Side-chain replacements in an antibody against a Chloroflexota protein

The surface this antibody Fv covers is a mix of helices, strands and loops, with aromatic and aliphatic side chains set among charged ones. It belongs to a polymerase nucleotidyl transferase domain-containing protein from unclassified Chloroflexota, possibly shown here as one domain. Nothing is measured in a lab: every structure and outcome is a computed prediction.

Target sequence: MNLPSHLTPSERNSLEQALREVTARFPEEIRFMALFGSKARGDFGPDSDIDLLIIREGDDWQTRHAIRDPIYDANIEYTVMISPWVIGWERFQRLLSWQPGLFATLCRDAIELWRRPGTDSPLGLPESATTA

Starting antibody: VH: QVQLQQSDAELVKPGASVKISCKASGYTFLTKDLHWVKQKPEQGLEWIGYIDVVFGETKYNEKFKGKATLTADKSSSTAYMQLNSLTSEDSAVYFCKMEARNYWGQGTTLTVSS VL: DIVMTQSQKFMSTSLGNRVSVTCKASQNIDNYVAWFQQKPGQSPKTLIYSRRPLMSGVPDRFTGSGSGTDFTLTINNVQSEDLAEYFCQQEYDPRLTFGGGTKLEIK

HC and LC mark residues of the antibody's heavy and light chains, and unmarked residues are the target's. Numbering runs sequentially along each chain. Each variant is built on and compared with the working design, the best so far.

Variant 1. HC Phe55 in CDR-H2 lies against Ile87, Arg91, Arg94, Leu95 and Trp98, and HC Glu99 in CDR-H3 forms a salt bridge with Arg68. Does replacing HC Phe55 with Met and HC Glu99 with Asp outperform the working design at binding? Prediction: no, it underperforms. HC Met55 reaches only Arg94, and HC Asp99 makes no lasting contact. The ring's breadth and glutamate's reach may both matter, but their effects cannot be separated.

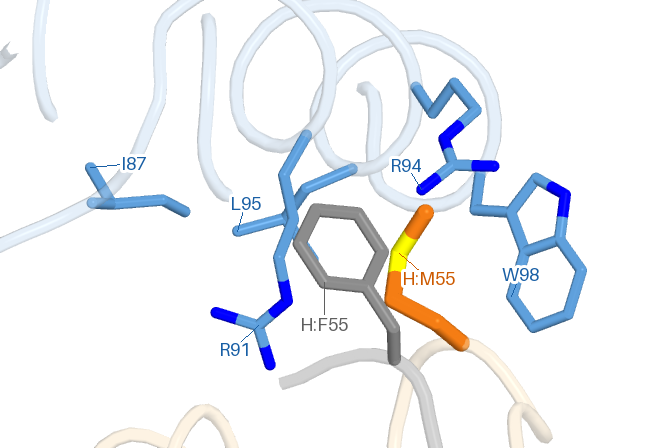
HC Phe55 to Met beside Ile87, Arg91, Arg94, Leu95 and Trp98, with the old side chain gray, the new one orange and target residues blue. Only one of the repeated predictions is pictured each time, with dashes for its possible hydrogen bonds; some don't hold up in repeat predictions, and the text doesn't count them.

Variant 2. LC Pro53 in CDR-L2 grazes Ile76. Should LC Pro53 to Ile be considered a gain-of-binding variant? Prediction: no, it is about neutral. The isoleucine rests on Tyr72 and Ile76, while HC contacts with Asp51, Trp85 and Ile87 lapse. Extra hydrophobic contact here seems to bring no net benefit.

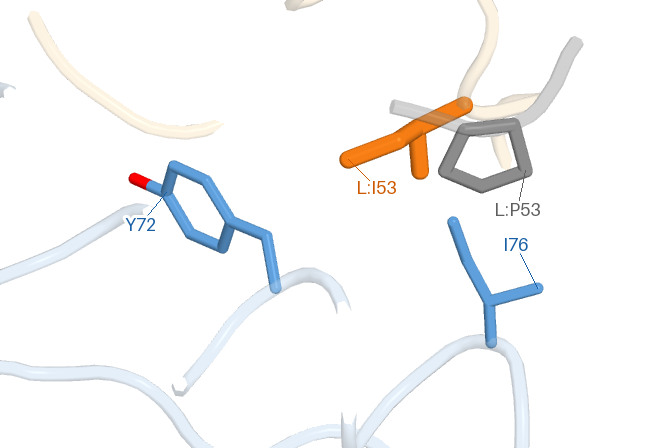
LC Pro53 to Ile, with Tyr72 and Ile76.

Variant 3. HC Val54 in CDR-H2 sits on Trp85 and makes a backbone hydrogen bond to Gln99. True or false: HC Val54 to Ile would impair recognition of the target? Prediction: false, recognition improves. Isoleucine keeps the same partners, and contacts elsewhere shift both ways, so the cause is not evident. Its extra carbon may fit the hydrophobic surface more snugly. This becomes the working design.

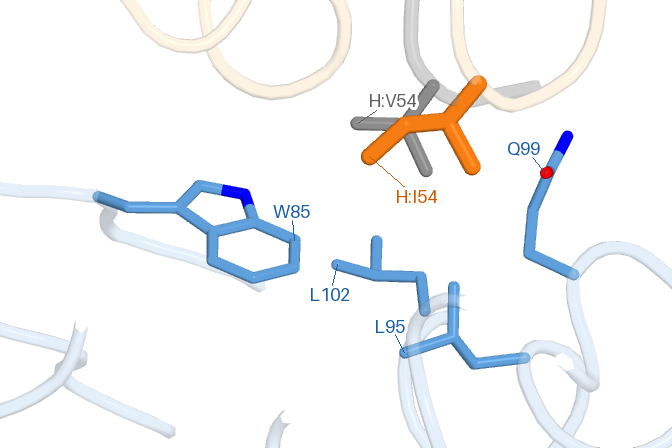
HC Val54 to Ile, with Trp85, Leu95, Gln99 and Leu102.

Variant 4. In the working design, HC Arg101 in CDR-H3 pairs with Asp49 and touches Met81, while LC Pro53 rests on Ile76. Where does HC Arg101 to Tyr with LC Pro53 to Val stand in binding? Prediction: behind the working design. The tyrosine meets Met81 and Ser83 and hydrogen-bonds to the backbone of Ile82 and Ser83, and the valine adds Tyr72. Since the similar isoleucine was neutral at LC 53, the lost salt bridge is a plausible, unproven cause.

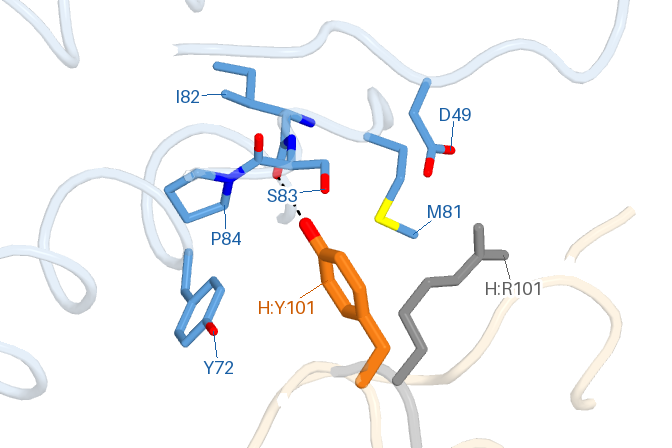
HC Arg101 to Tyr, with Asp49, Met81, Ile82 and Ser83.

Variant 5. LC Tyr49 in the framework brushes Tyr72, and LC Pro94 in CDR-L3 lies on Trp61. Would LC Tyr49 to Leu with LC Pro94 to Ala loosen the antibody's hold? Prediction: yes, greatly. The leucine has no consistent partner, and the alanine still meets Trp61. Such small contact changes do not explain the drop, though proline's rigidity or tyrosine's bulk may support the loops.

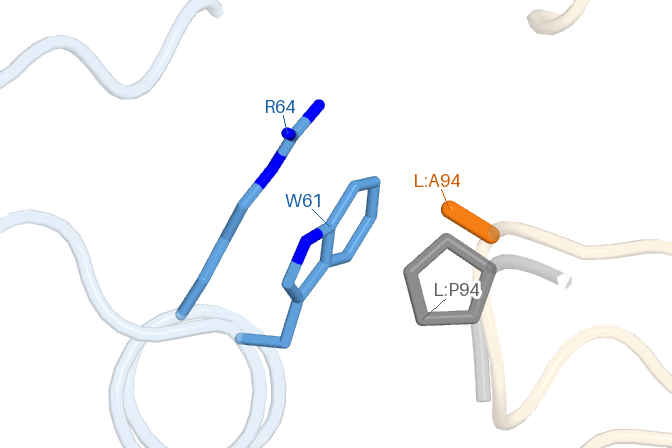
LC Pro94 to Ala, with Trp61 and Arg64.

Variant 6. HC Asp52 in CDR-H2 forms a salt bridge with Arg91. Is HC Asp52 to Asn worth synthesizing for tighter binding? Prediction: probably not, as binding looks unchanged. The neutral amide only skims Arg91, and HC Phe55 loses touch with Arg94. This salt bridge appears dispensable, perhaps because HC Glu57 also offers Arg91 a negative charge.

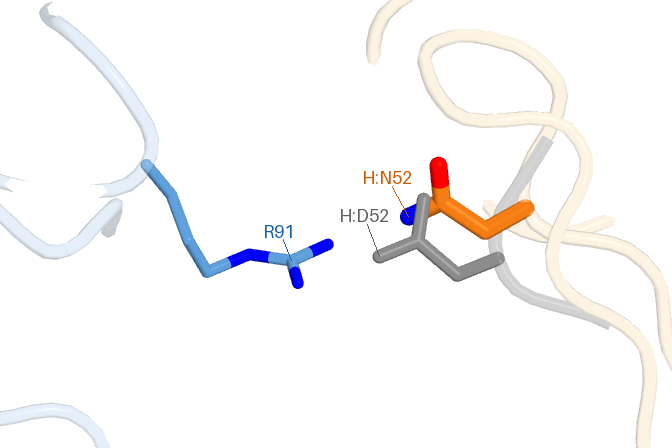
HC Asp52 to Asn, with Arg91.

Variant 7. HC Lys32 in CDR-H1 hydrogen-bonds to Ser83 and the backbone of Pro84, and LC Glu91 in CDR-L3 makes a backbone hydrogen bond to His65. Does HC Lys32 to Phe with LC Glu91 to Ser bind better than the working design? Prediction: no, it does worse. The phenylalanine leans on Trp85 and Ile87, and the serine makes backbone bonds to Trp61 and His65. Giving up the polar link to Ser83 may be the cost, though neither replacement is tested alone.

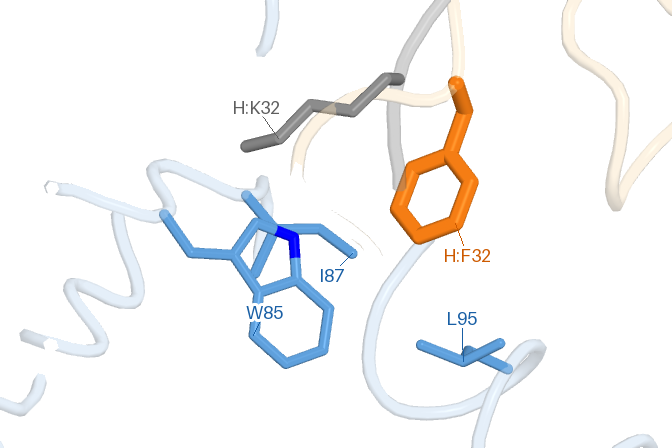
HC Lys32 to Phe, with Trp85, Ile87 and Leu95, the old binder overlaid on the new pose.

Variant 8. LC Asp93 in CDR-L3 touches Trp61. Does LC Asp93 to Asn count as a gain in binding? Prediction: no, the effect is neutral. The asparagine does not stay against the target, which suggests that neither this contact nor the charge contributes much.

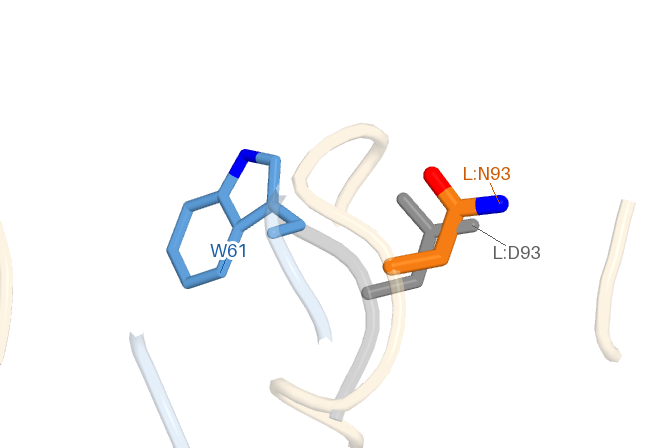
LC Asp93 to Asn, with Trp61.

Variant 9. HC Thr31 in CDR-H1 nestles against Phe36 and Trp85, and LC Asp93 touches Trp61. True or false: HC Thr31 to Phe with LC Asp93 to Asn would impair recognition? Prediction: true. Both keep their partners, and the phenylalanine also reaches Leu102. The asparagine was neutral alone, which points to the ring, perhaps too bulky for a spot that suits threonine.

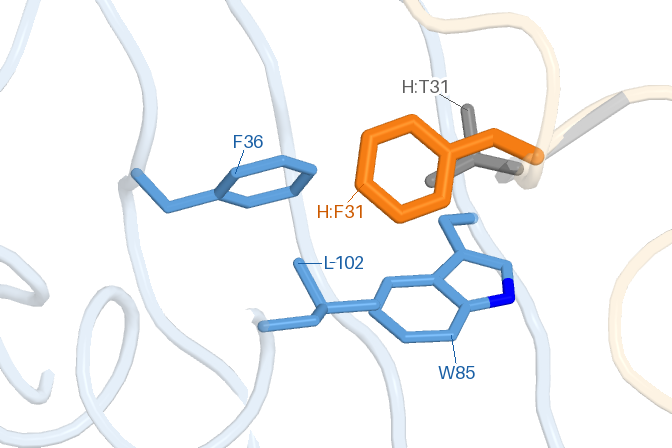
HC Thr31 to Phe, with Phe36, Trp85 and Leu102.

Variant 10. HC Ile54 contacts Trp85 and, through a backbone hydrogen bond, Gln99, while LC Tyr49 brushes Tyr72. How does HC Ile54 to Arg with LC Tyr49 to Phe compare in binding? Prediction: it trails the working design. The arginine lies along Trp85 and Leu95 without the Gln99 bond, and the phenylalanine settles on Tyr72. A charge on this hydrophobic patch is the likelier liability, but the LC replacement could contribute.

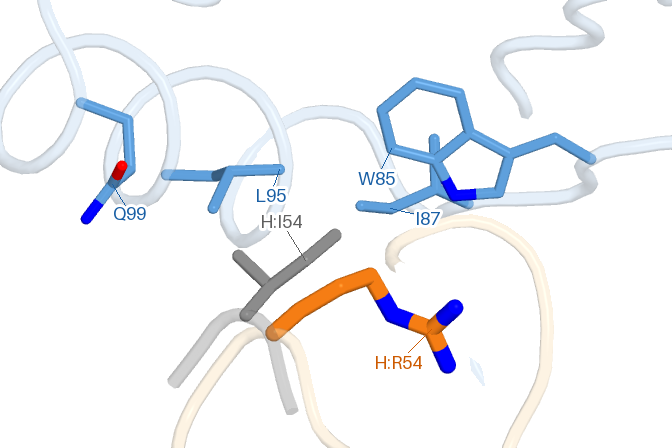
HC Ile54 to Arg, with Trp85, Ile87, Leu95 and Gln99.

Variant 11. LC Tyr92 in CDR-L3 rests on Trp61 and makes a backbone hydrogen bond to His65. Would you expect LC Tyr92 to Pro to weaken the hold? Prediction: yes, it loosens. The proline hardly reaches Trp61, and the hydrogen bond disappears. Removing a broad ring while constraining the backbone probably spoils the loop's fit to this helix.

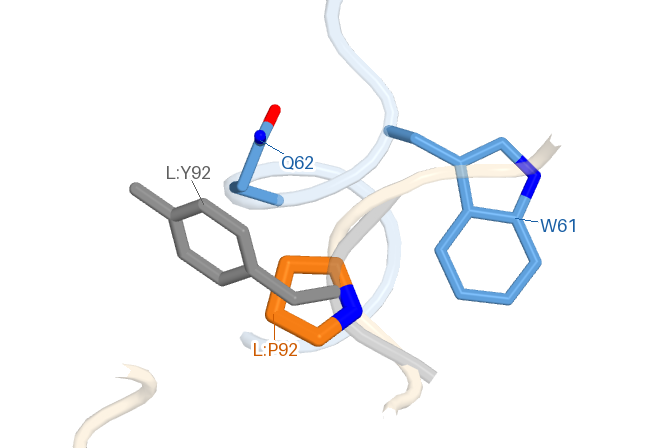
LC Tyr92 to Pro, with Trp61 and Gln62, the old binder overlaid on the new pose.

Variant 12. HC Asp52 pairs with Arg91, and LC Pro53 rests on Ile76. Is HC Asp52 to Glu with LC Pro53 to Arg worth making for tighter binding? Prediction: yes, it likely binds better. The glutamate keeps the Arg91 bridge. The arginine stretches over Asp69, Tyr72 and Ile76, forms salt bridges with Asp69 and Asp73, and hydrogen-bonds to the Asp69 backbone. Matching this acidic helix could supply what isoleucine did not, although the glutamate may share the credit. Both replacements enter the working design.

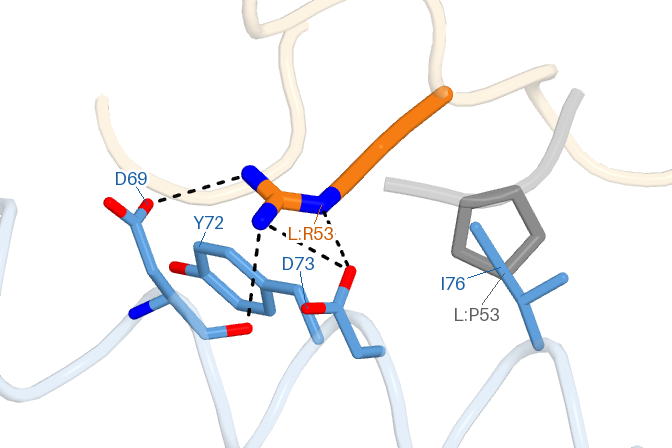
LC Pro53 to Arg, with Asp69, Tyr72, Asp73 and Ile76, the old binder overlaid on the new pose.

Variant 13. Neither HC Asn102 in CDR-H3 nor LC Arg95 in CDR-L3 has a regular partner on the target. Does HC Asn102 to His with LC Arg95 to Pro outperform the working design? Prediction: no, it binds less well. The new residues also stay clear of the target, yet hydrogen bonds from HC Lys32 to Pro84 and HC Lys74 to Gln99 vanish, and contacts around Trp61 rearrange. The effect is probably indirect, through loop shape.

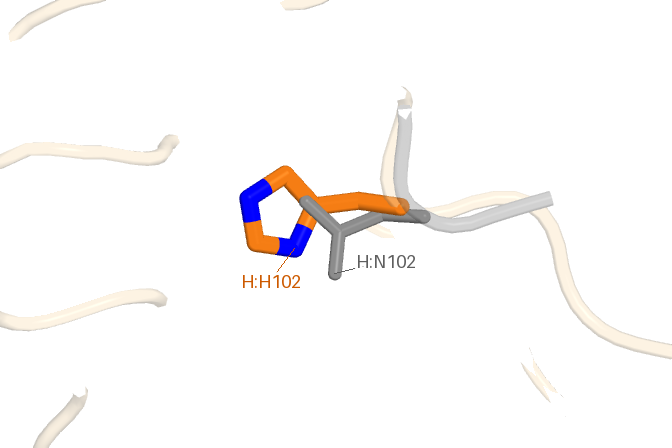
Close-up of HC Asn102 to His, with no target residue near enough to draw.

Variant 14. HC Lys32 bonds to Ser83 and the Pro84 backbone, and LC Asp93 now only grazes Trp61. Is HC Lys32 to His with LC Asp93 to Asn a gain-of-binding variant? Prediction: no, binding is about the same. The histidine keeps only the Ser83 bond, and the asparagine still grazes Trp61. The Pro84 bond seems expendable.

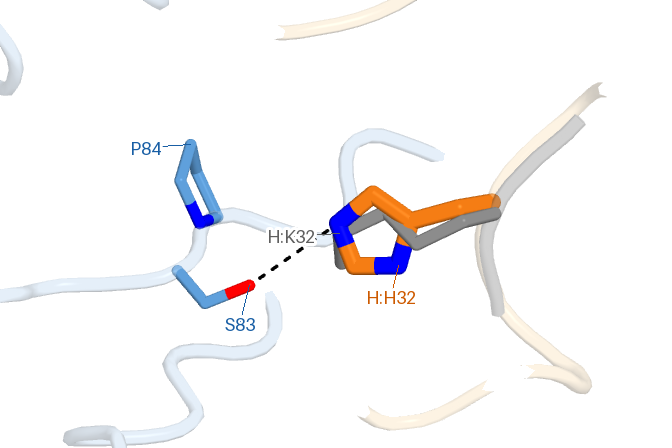
HC Lys32 to His, with Ser83 and Pro84.

Variant 15. The working design still has HC Lys32 bonded to Ser83 and Pro84. True or false: HC Lys32 to His alone would impair recognition? Prediction: false, it holds steady. Histidine again bonds to Ser83, so the previous result is unlikely to conceal opposing effects. Unlike phenylalanine, this ring can hydrogen-bond, which may be all the position needs.

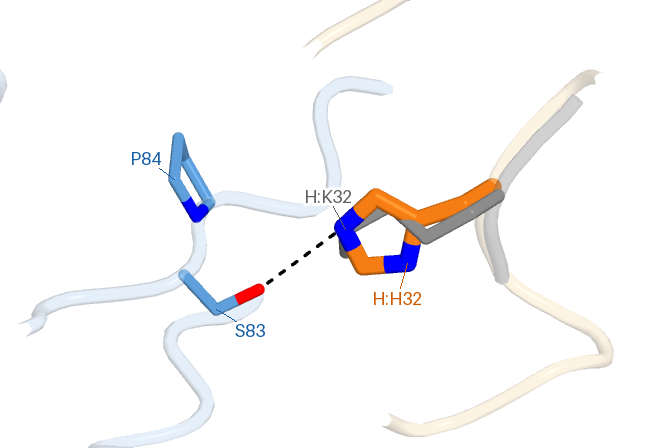
HC Lys32 to His, with Ser83 and Pro84.

Variant 16. HC Thr31 sits against Phe36 and Trp85. Where does HC Thr31 to Phe, on its own, stand in binding? Prediction: far behind the working design. The ring keeps both partners, but HC Leu30 loses Leu102, HC Ile54 its Gln99 bond, and HC Phe55 Arg94. The added bulk likely nudges neighbouring loops off the surface, supporting the suspicion raised by variant 9.

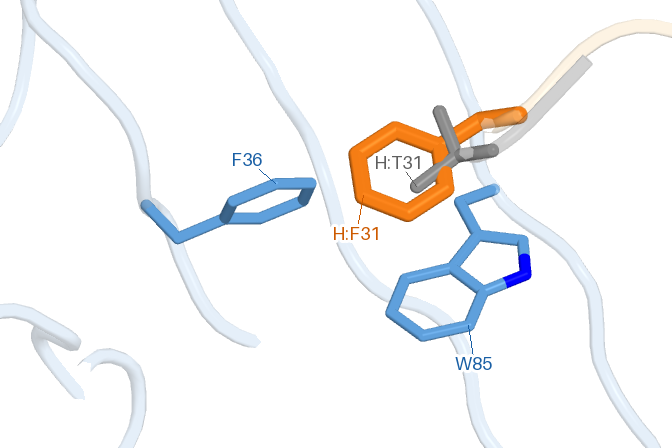
HC Thr31 to Phe, with Phe36 and Trp85.

Variant 17. HC Asp33 in CDR-H1 lightly touches Arg64, and LC Tyr32 in CDR-L1 lies on His65 and hydrogen-bonds to Asp69. Would HC Asp33 to Tyr with LC Tyr32 to Gln loosen the hold? Prediction: yes, it does. HC Tyr33 meets Trp61 and Arg64. LC Gln32 touches and bonds to His65 but misses Asp69, and LC Arg53 loses Tyr72 and its bond to the Asp69 backbone. A poorer grip on that helix may be responsible, though either replacement could be at fault.

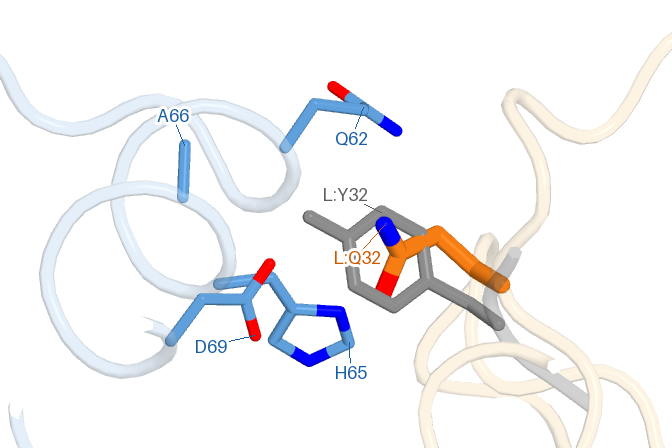
LC Tyr32 to Gln, with Gln62, His65, Ala66 and Asp69.

The best design overall is variant 12, carrying HC Val54 to Ile, HC Asp52 to Glu and LC Pro53 to Arg. It is predicted to bind far better than the starting antibody, with a confidently modelled interface.

Final antibody: VH: QVQLQQSDAELVKPGASVKISCKASGYTFLTKDLHWVKQKPEQGLEWIGYIEVIFGETKYNEKFKGKATLTADKSSSTAYMQLNSLTSEDSAVYFCKMEARNYWGQGTTLTVSS VL: DIVMTQSQKFMSTSLGNRVSVTCKASQNIDNYVAWFQQKPGQSPKTLIYSRRRLMSGVPDRFTGSGSGTDFTLTINNVQSEDLAEYFCQQEYDPRLTFGGGTKLEIK

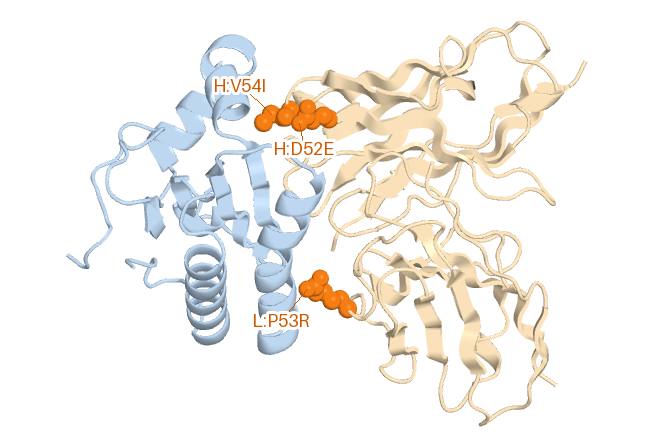
The final complex, with the target pale blue, the binder pale orange and side chains that differ from the start as orange spheres.

Around Phe36, Trp85, Leu95 and Trp98, the predictions favor carefully sized side chains: small threonine at HC 31, isoleucine at HC 54 and, on less direct evidence, phenylalanine at HC 55. Ser83 appears to want a hydrogen-bonding partner at HC 32, either lysine or histidine.

The best modelled interface also complements the target's charges. LC Arg53 faces Asp69 and Asp73, HC Arg101 faces Asp49, and HC Glu99 reaches Arg64 and Arg68. HC Glu52 and HC Glu57 meet Arg91, although a charge at HC 52 seems optional. Along the helical surface from Trp61 to Tyr72, the predictions favor keeping LC Tyr32, LC Tyr92 and the pair LC Tyr49 and LC Pro94, while LC 93 accepts Asp or Asn.

They weigh most clearly against phenylalanine at HC 31 and proline at LC 92, and more tentatively against arginine at HC 54 and phenylalanine at HC 32. Added contacts do not ensure better predicted binding, and even loop residues away from the target call for care.